Student: The target is a bacterial DUF4157 domain-containing protein: MAQDSPFLASEAIERVGISLDAVRSALPSVEPESVLIRQAGLVMRRTWAPGILAVTTPWGVFAHPRVMWWFHSGTNGPELAELVVHELVHIEQLSSVGLVRHAAAYLGDYIGARRAGKSHREAYLGLAAEVEARTVARRISAGV

The starting minibinder is: MKKSLREEIKEILKEFLKAVKNGEDPSEQVDKFISLLKEGDDVKEVIDLAAKMFEEMIDNGKSLSASEKLKVQFSAMQLANQVINKLAEEDE

Predicted starting complex, target first:
Amino acid sequence: MAQDSPFLASEAIERVGISLDAVRSALPSVEPESVLIRQAGLVMRRTWAPGILAVTTPWGVFAHPRVMWWFHSGTNGPELAELVVHELVHIEQLSSVGLVRHAAAYLGDYIGARRAGKSHREAYLGLAAEVEARTVARRISAGV
Amino acid sequence: MKKSLREEIKEILKEFLKAVKNGEDPSEQVDKFISLLKEGDDVKEVIDLAAKMFEEMIDNGKSLSASEKLKVQFSAMQLANQVINKLAEEDE
Repeated sequence: MAQDSPFLASEAIERVGISLDAVRSALPSVEPESVLIRQAGLVMRRTWAPGILAVTTPWGVFAHPRVMWWFHSGTNGPELAELVVHELVHIEQLSSVGLVRHAAAYLGDYIGARRAGKSHREAYLGLAAEVEARTVARRISAGV
Repeated sequence: MKKSLREEIKEILKEFLKAVKNGEDPSEQVDKFISLLKEGDDVKEVIDLAAKMFEEMIDNGKSLSASEKLKVQFSAMQLANQVINKLAEEDE
């Protein structure tokens, strides 16, 4: 069993009946058929905050072994698809402002929230980029 | 003679990128960057100056390949993530 074989974002999305046209309309710079989801290695995952399941990079999307298992075992399809669309929103965000400025805004939002007295979890969940990604992914997923 | 904020950030980023390139643990450089963020009343200025320096490395690097430019961009996100992770650990 190739439990860690890469898969295309479009495969996870179409599996649950989400329209690729709906994804393209919401995310005009993203081609879901071109986005490869790979398993993140242990070294990369050691830099992740607890509970992180995937990260978007210029080289593609890297996902926790549990996410790879969801795809290959055919379980948690709706959760997997929503997670995948969430990462596609990050690709769209990166295409509009570039990675350096994305990183700066990300850190600035986080530290601003922490100085305002928010916990780590509150600060992370409230990042503008993360709120947008969650909102868009939920909207597209609900349209199934 | 006291170094300017810009020179302090530049030195930290240079050593951070050197550690990353050499496969070494950049934790010391991340701690120094955190110290600048905590000491300053203007966190946005520190972050904006660092971002500008990453952008200048990309723009001034006529000899940099597309791959090398991407590594600089990824290093900016790596720094931000490591700062966040260290600040999260301090709350435990």

Tutor: The structures and effects we discuss are computed predictions, plausible but unverified by measurement.

Student: Rank E55F against the starting design, our first template. Which binds more strongly?

Tutor: The template is predicted to. Binder Glu55, in helix 3, touches target Val100 and forms a salt bridge with target Arg101. Phenylalanine reaches both but cannot pair with the charge, and binder Asp48 also loses its bridge to Arg101. A greasy ring probably suits this charged spot poorly.

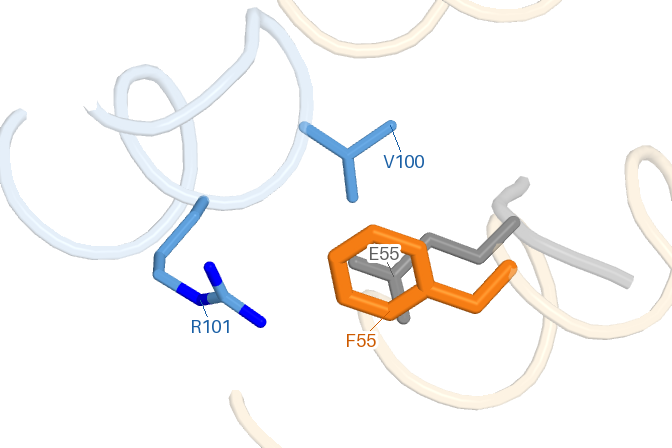
E55F beside target Val100 and Arg101, with the old side chain gray, the new one orange and target residues blue. The close-ups each come from a single predicted structure, whose polar contacts are dashed; some don't hold up in repeat predictions, and the text doesn't count them.

Student: What's the binding verdict on N81S?

Tutor: No real change is predicted. In helix 4, binder Asn81 grazes target Tyr106, while serine grazes target Thr47. One marginal contact replaces another, and the template stays.

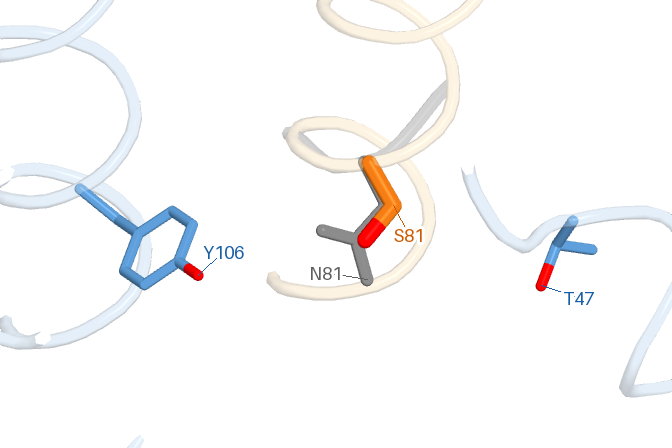
N81S with target Thr47 and Tyr106.

Student: What does E55D+A88S do to affinity?

Tutor: Predicted affinity holds steady. Binder Ser88 rests against target His120, as alanine does. The shorter Asp55 only brushes target Val100, and both bridges to target Arg101 disappear. Unless serine compensates, those bridges seem dispensable, so their loss alone may not explain E55F.

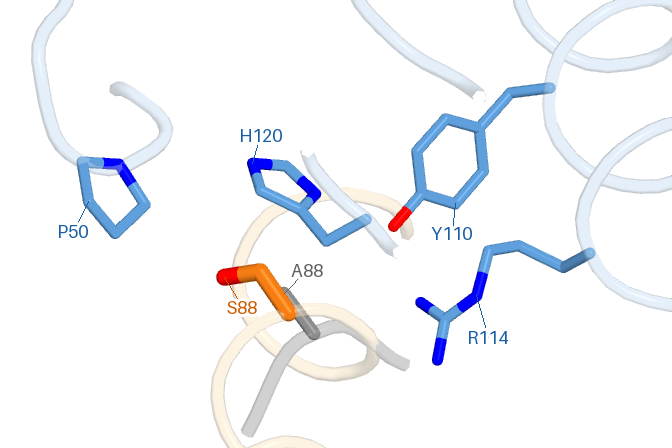
A88S with target Pro50, Tyr110, Arg114 and His120.

Student: Is F74Y an improvement over the template?

Tutor: Yes, a predicted improvement. Binder Phe74, in helix 4, contacts only target Trp59, whereas tyrosine also reaches Thr57, Pro58 and Leu99. The broader fit against this loop plausibly outweighs a lost backbone hydrogen bond from binder Leu37 to target Arg115. This variant becomes the template.

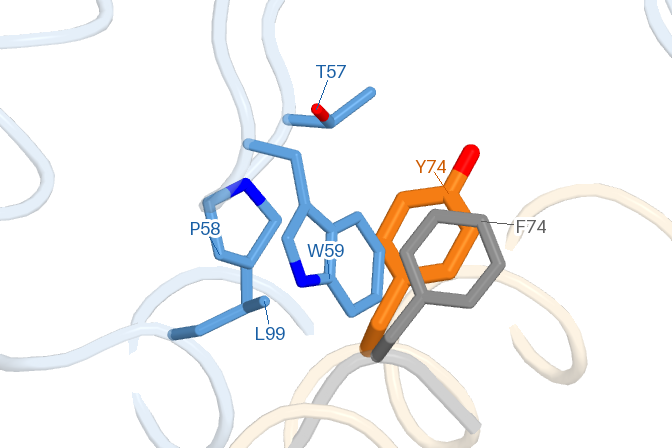
F74Y with target Thr57, Pro58, Trp59 and Leu99.

Student: How does E55L alter the interaction?

Tutor: The modelled interaction is diminished. Leucine keeps contact with target Val100 and Arg101, but both salt bridges go, and the return of binder Leu37's hydrogen bond doesn't make up the difference. Since aspartate is tolerated, I infer that position 55 prefers a polar or acidic side chain. Glu55 stays.

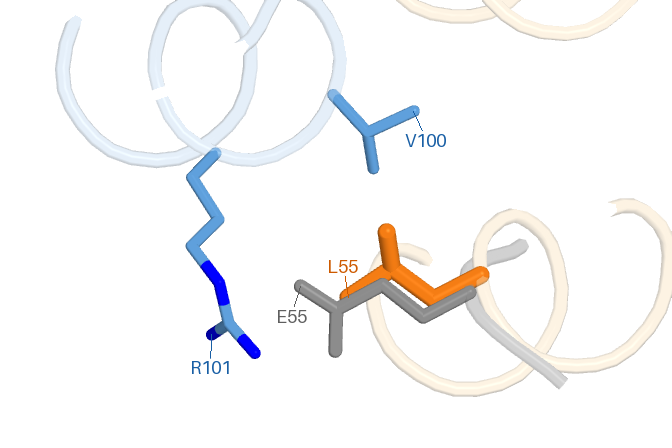
E55L with target Val100 and Arg101.

Student: Is E39A tolerated without loss of affinity?

Tutor: Yes, predicted affinity is unchanged. Neither side chain at this helix 2 position holds a steady target contact. Elsewhere, hydrogen bonds from binder Leu87 to target Arg114 and binder Asp91 to target His120 drop out at no apparent cost. The template stays.

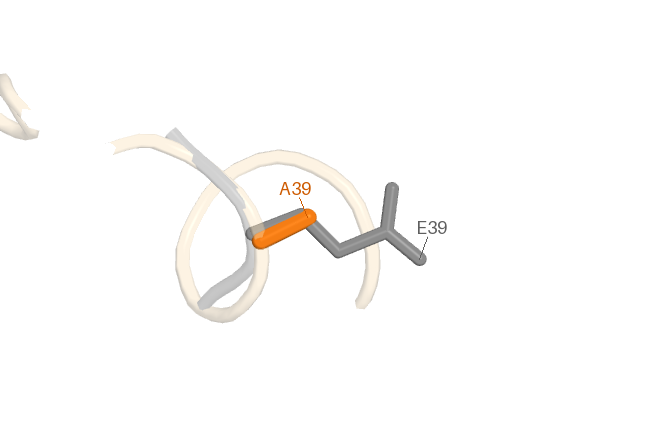
E39A, with no target residue close enough to draw.

Student: Which binds more strongly, V83Y or the template?

Tutor: The template, by a wide predicted margin. Binder Val83, in helix 4, sits against target Leu107. With tyrosine, the binder has no reliable placement, so its contacts can't be read. My guess is that the ring is too bulky here.

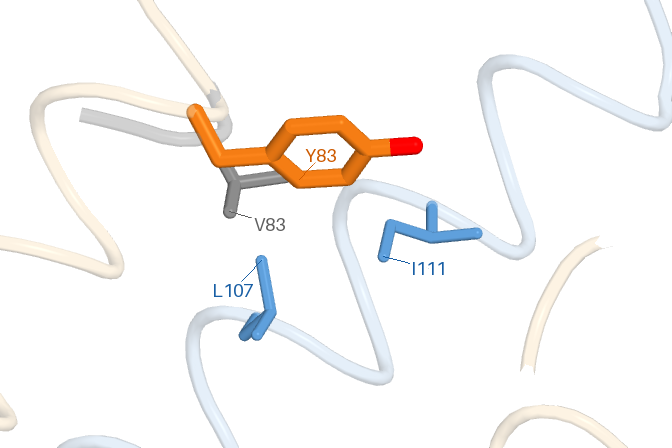
V83Y with target Leu107 and Ile111.

Student: What's the verdict on N85K?

Tutor: Favorable, with stronger binding predicted. Binder Asn85, in helix 4, hydrogen-bonds to the backbone of target Thr47. Lysine instead lies along Arg46, Thr47, Trp48 and Ala49, and binder Leu37 regains its bond to target Arg115. The longer side chain probably helps by covering more surface. Lys85 joins the template.

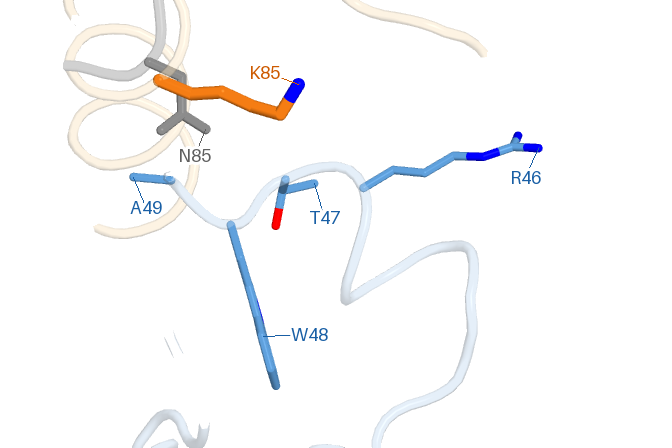
N85K with target Arg46, Thr47, Trp48 and Ala49.

Student: What does K85R do to affinity?

Tutor: Nothing meaningful, by the prediction. Arginine keeps the contacts with target Trp48 and Ala49 and hydrogen-bonds to the backbone of Arg46, while binder Leu37 slips off target Ile111. Either long, positive side chain seems to serve, and lysine stays.

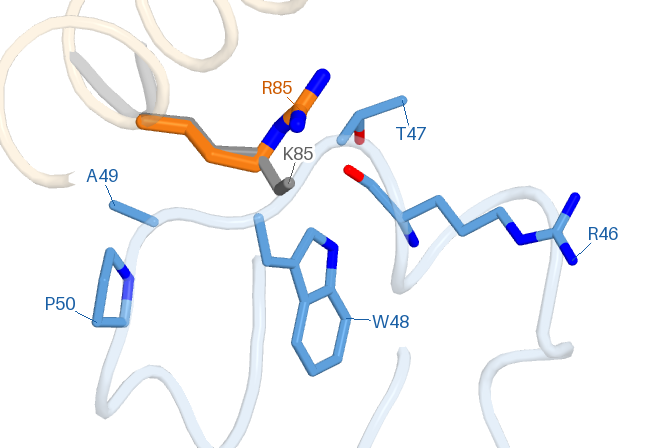
K85R with target Arg46 through Pro50.

Student: Is K85E+L87F an improvement?

Tutor: No, it's a predicted step backward. Binder Glu85 gives up lysine's broad contact and only skims target Thr47. Binder Phe87 keeps leucine's contact with target Tyr110 and adds packing against Ile111 and Arg114. Other helix 4 contacts shift too, with Tyr74 losing target Leu99. I suspect the glutamate, but the substitutions aren't tested separately. Neither is kept.

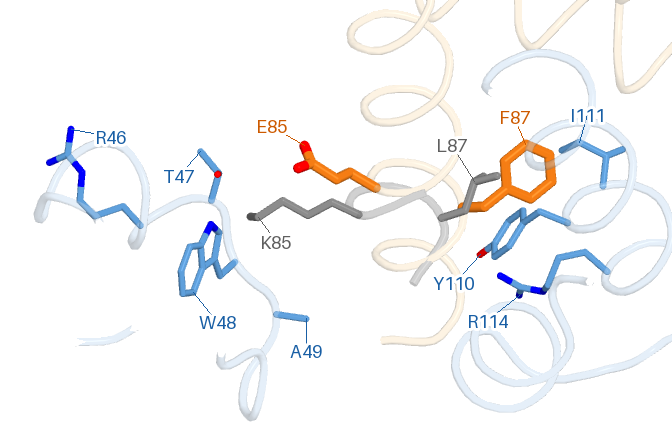
K85E+L87F with target Arg46 through Ala49, Tyr110, Ile111 and Arg114.

Student: How does S4E+Q82M alter the interaction?

Tutor: It leaves the modelled interaction unaltered. Binder position 4, in a loop, makes no lasting target contact either way. In helix 4, Met82 leans on target Thr47 just as glutamine does. The template stays.

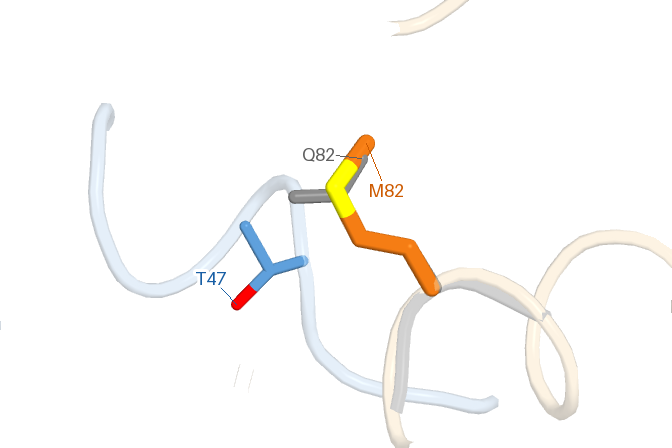
Q82M with target Thr47.

Student: Is S67E+Q73K tolerated without loss of affinity?

Tutor: Yes, and predicted affinity even improves. Binder Ser67 has no stable target contact, but the longer glutamate reaches target Trp59, lying against it and forming a hydrogen bond. Binder Lys73 keeps glutamine's contacts with target Leu99 and Val100. The gain comes despite losses elsewhere, including binder Asp48's salt bridge. The Trp59 contact is a plausible cause, though neither substitution is isolated. Both enter the template.

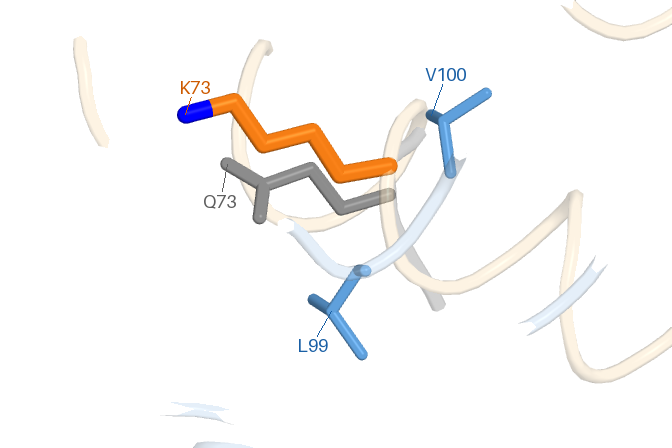
Q73K with target Leu99 and Val100.

Student: How does D91Q rank against the template?

Tutor: They look equivalent in the prediction. Binder Asp91, at the end of helix 4, forms a salt bridge with target Arg114. Glutamine trades it for contact with Arg114 and Ser119 and a hydrogen bond to the backbone of His120. The exchange seems even, and aspartate stays.

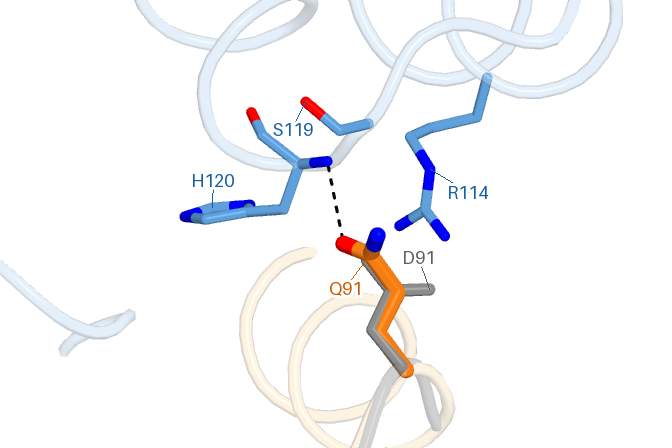
D91Q with target Arg114, Ser119 and His120.

Student: What's the binding verdict on V83E?

Tutor: Unfavorable, with far weaker binding predicted. Glutamate still touches target Leu107, but puts a charge against a hydrophobic side chain, which probably costs it favorable contact with water. Binder Ala76 and Met77 lose target Val100 and Tyr106 respectively, and a new salt bridge from binder Lys44 to target Asp109 brings no rescue. Val83 stays.

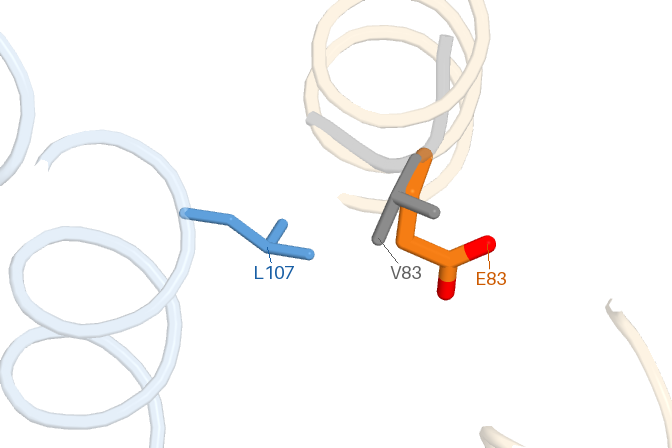
V83E with target Leu107.

Student: What does L37V+E67N do to affinity?

Tutor: It is expected to hold steady. Binder Leu37 only brushes target Leu107 and Arg115, whereas valine meets Ile111 and makes a backbone hydrogen bond to Arg115. Binder Asn67 keeps the hydrogen bond to target Trp59 but loses the packing. That bond may be enough, or the changes may offset each other. The template stays.

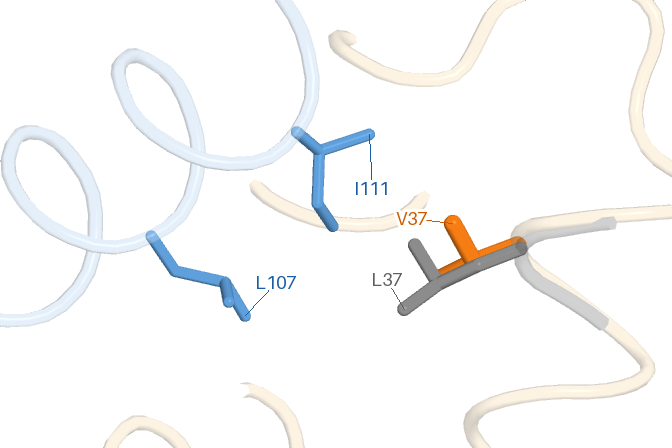
L37V with target Leu107 and Ile111.

Student: Is Y74F+Q82M an improvement?

Tutor: No, it's predicted to be on par, so neither is kept. Binder Met82 again rests on target Thr47. Binder Phe74 now reaches target Thr57, Pro58, Trp59 and Leu99, just as tyrosine does. In this template, the ring's placement seems to matter more than its hydroxyl, and the contacts don't explain why phenylalanine reaches less far in the starting design.

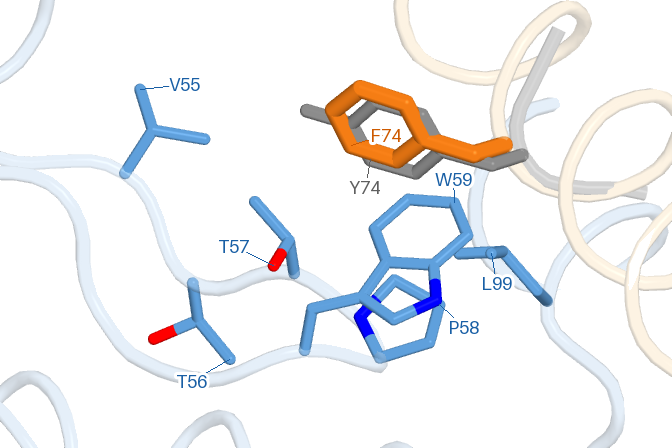
Y74F with target Val55 through Trp59 and Leu99.

Student: Which design is best overall?

Tutor: The one carrying S67E+Q73K+F74Y+N85K, predicted to bind far more strongly than the start: MKKSLREEIKEILKEFLKAVKNGEDPSEQVDKFISLLKEGDDVKEVIDLAAKMFEEMIDNGKSLSAEEKLKVKYSAMQLANQVIKKLAEEDE

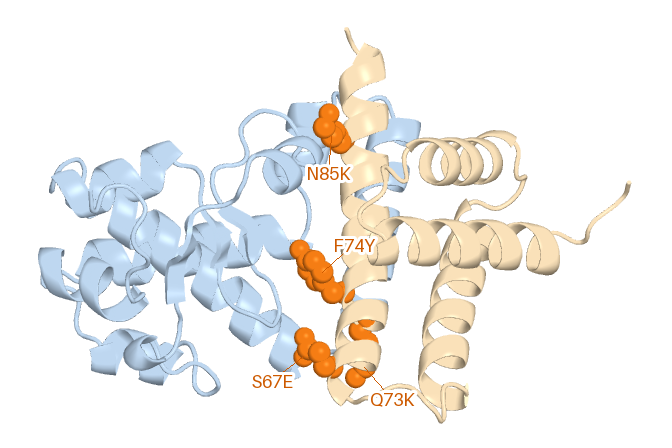
The whole final complex, with the target pale blue, the binder pale orange and side chains that differ from the start as orange spheres.

Student: What does this target want from a binder?

Tutor: The predictions favor hydrophobic contact along its helical face. Binder Val43, Ile47 and Phe54 in helix 3, and Ala76, Met77, Val83, Ile84 and Leu87 in helix 4, cover the target from Val100 to Arg115, though most of these go unvaried. Position 83 is especially sensitive and favors a small, nonpolar side chain against target Leu107.

Around that core, they favor an aromatic ring at binder position 74 against the target's Thr57 to Trp59 loop, and lysine or arginine at 85 along target Arg46 to Ala49. A hydrogen-bonding side chain at 67 that reaches target Trp59 also looks useful, with the caveat that it arrives together with Lys73. Individual salt bridges seem to matter less.

They argue against bulk or negative charge at binder position 83, large hydrophobic side chains at 55, and glutamate at 85 combined with phenylalanine at 87.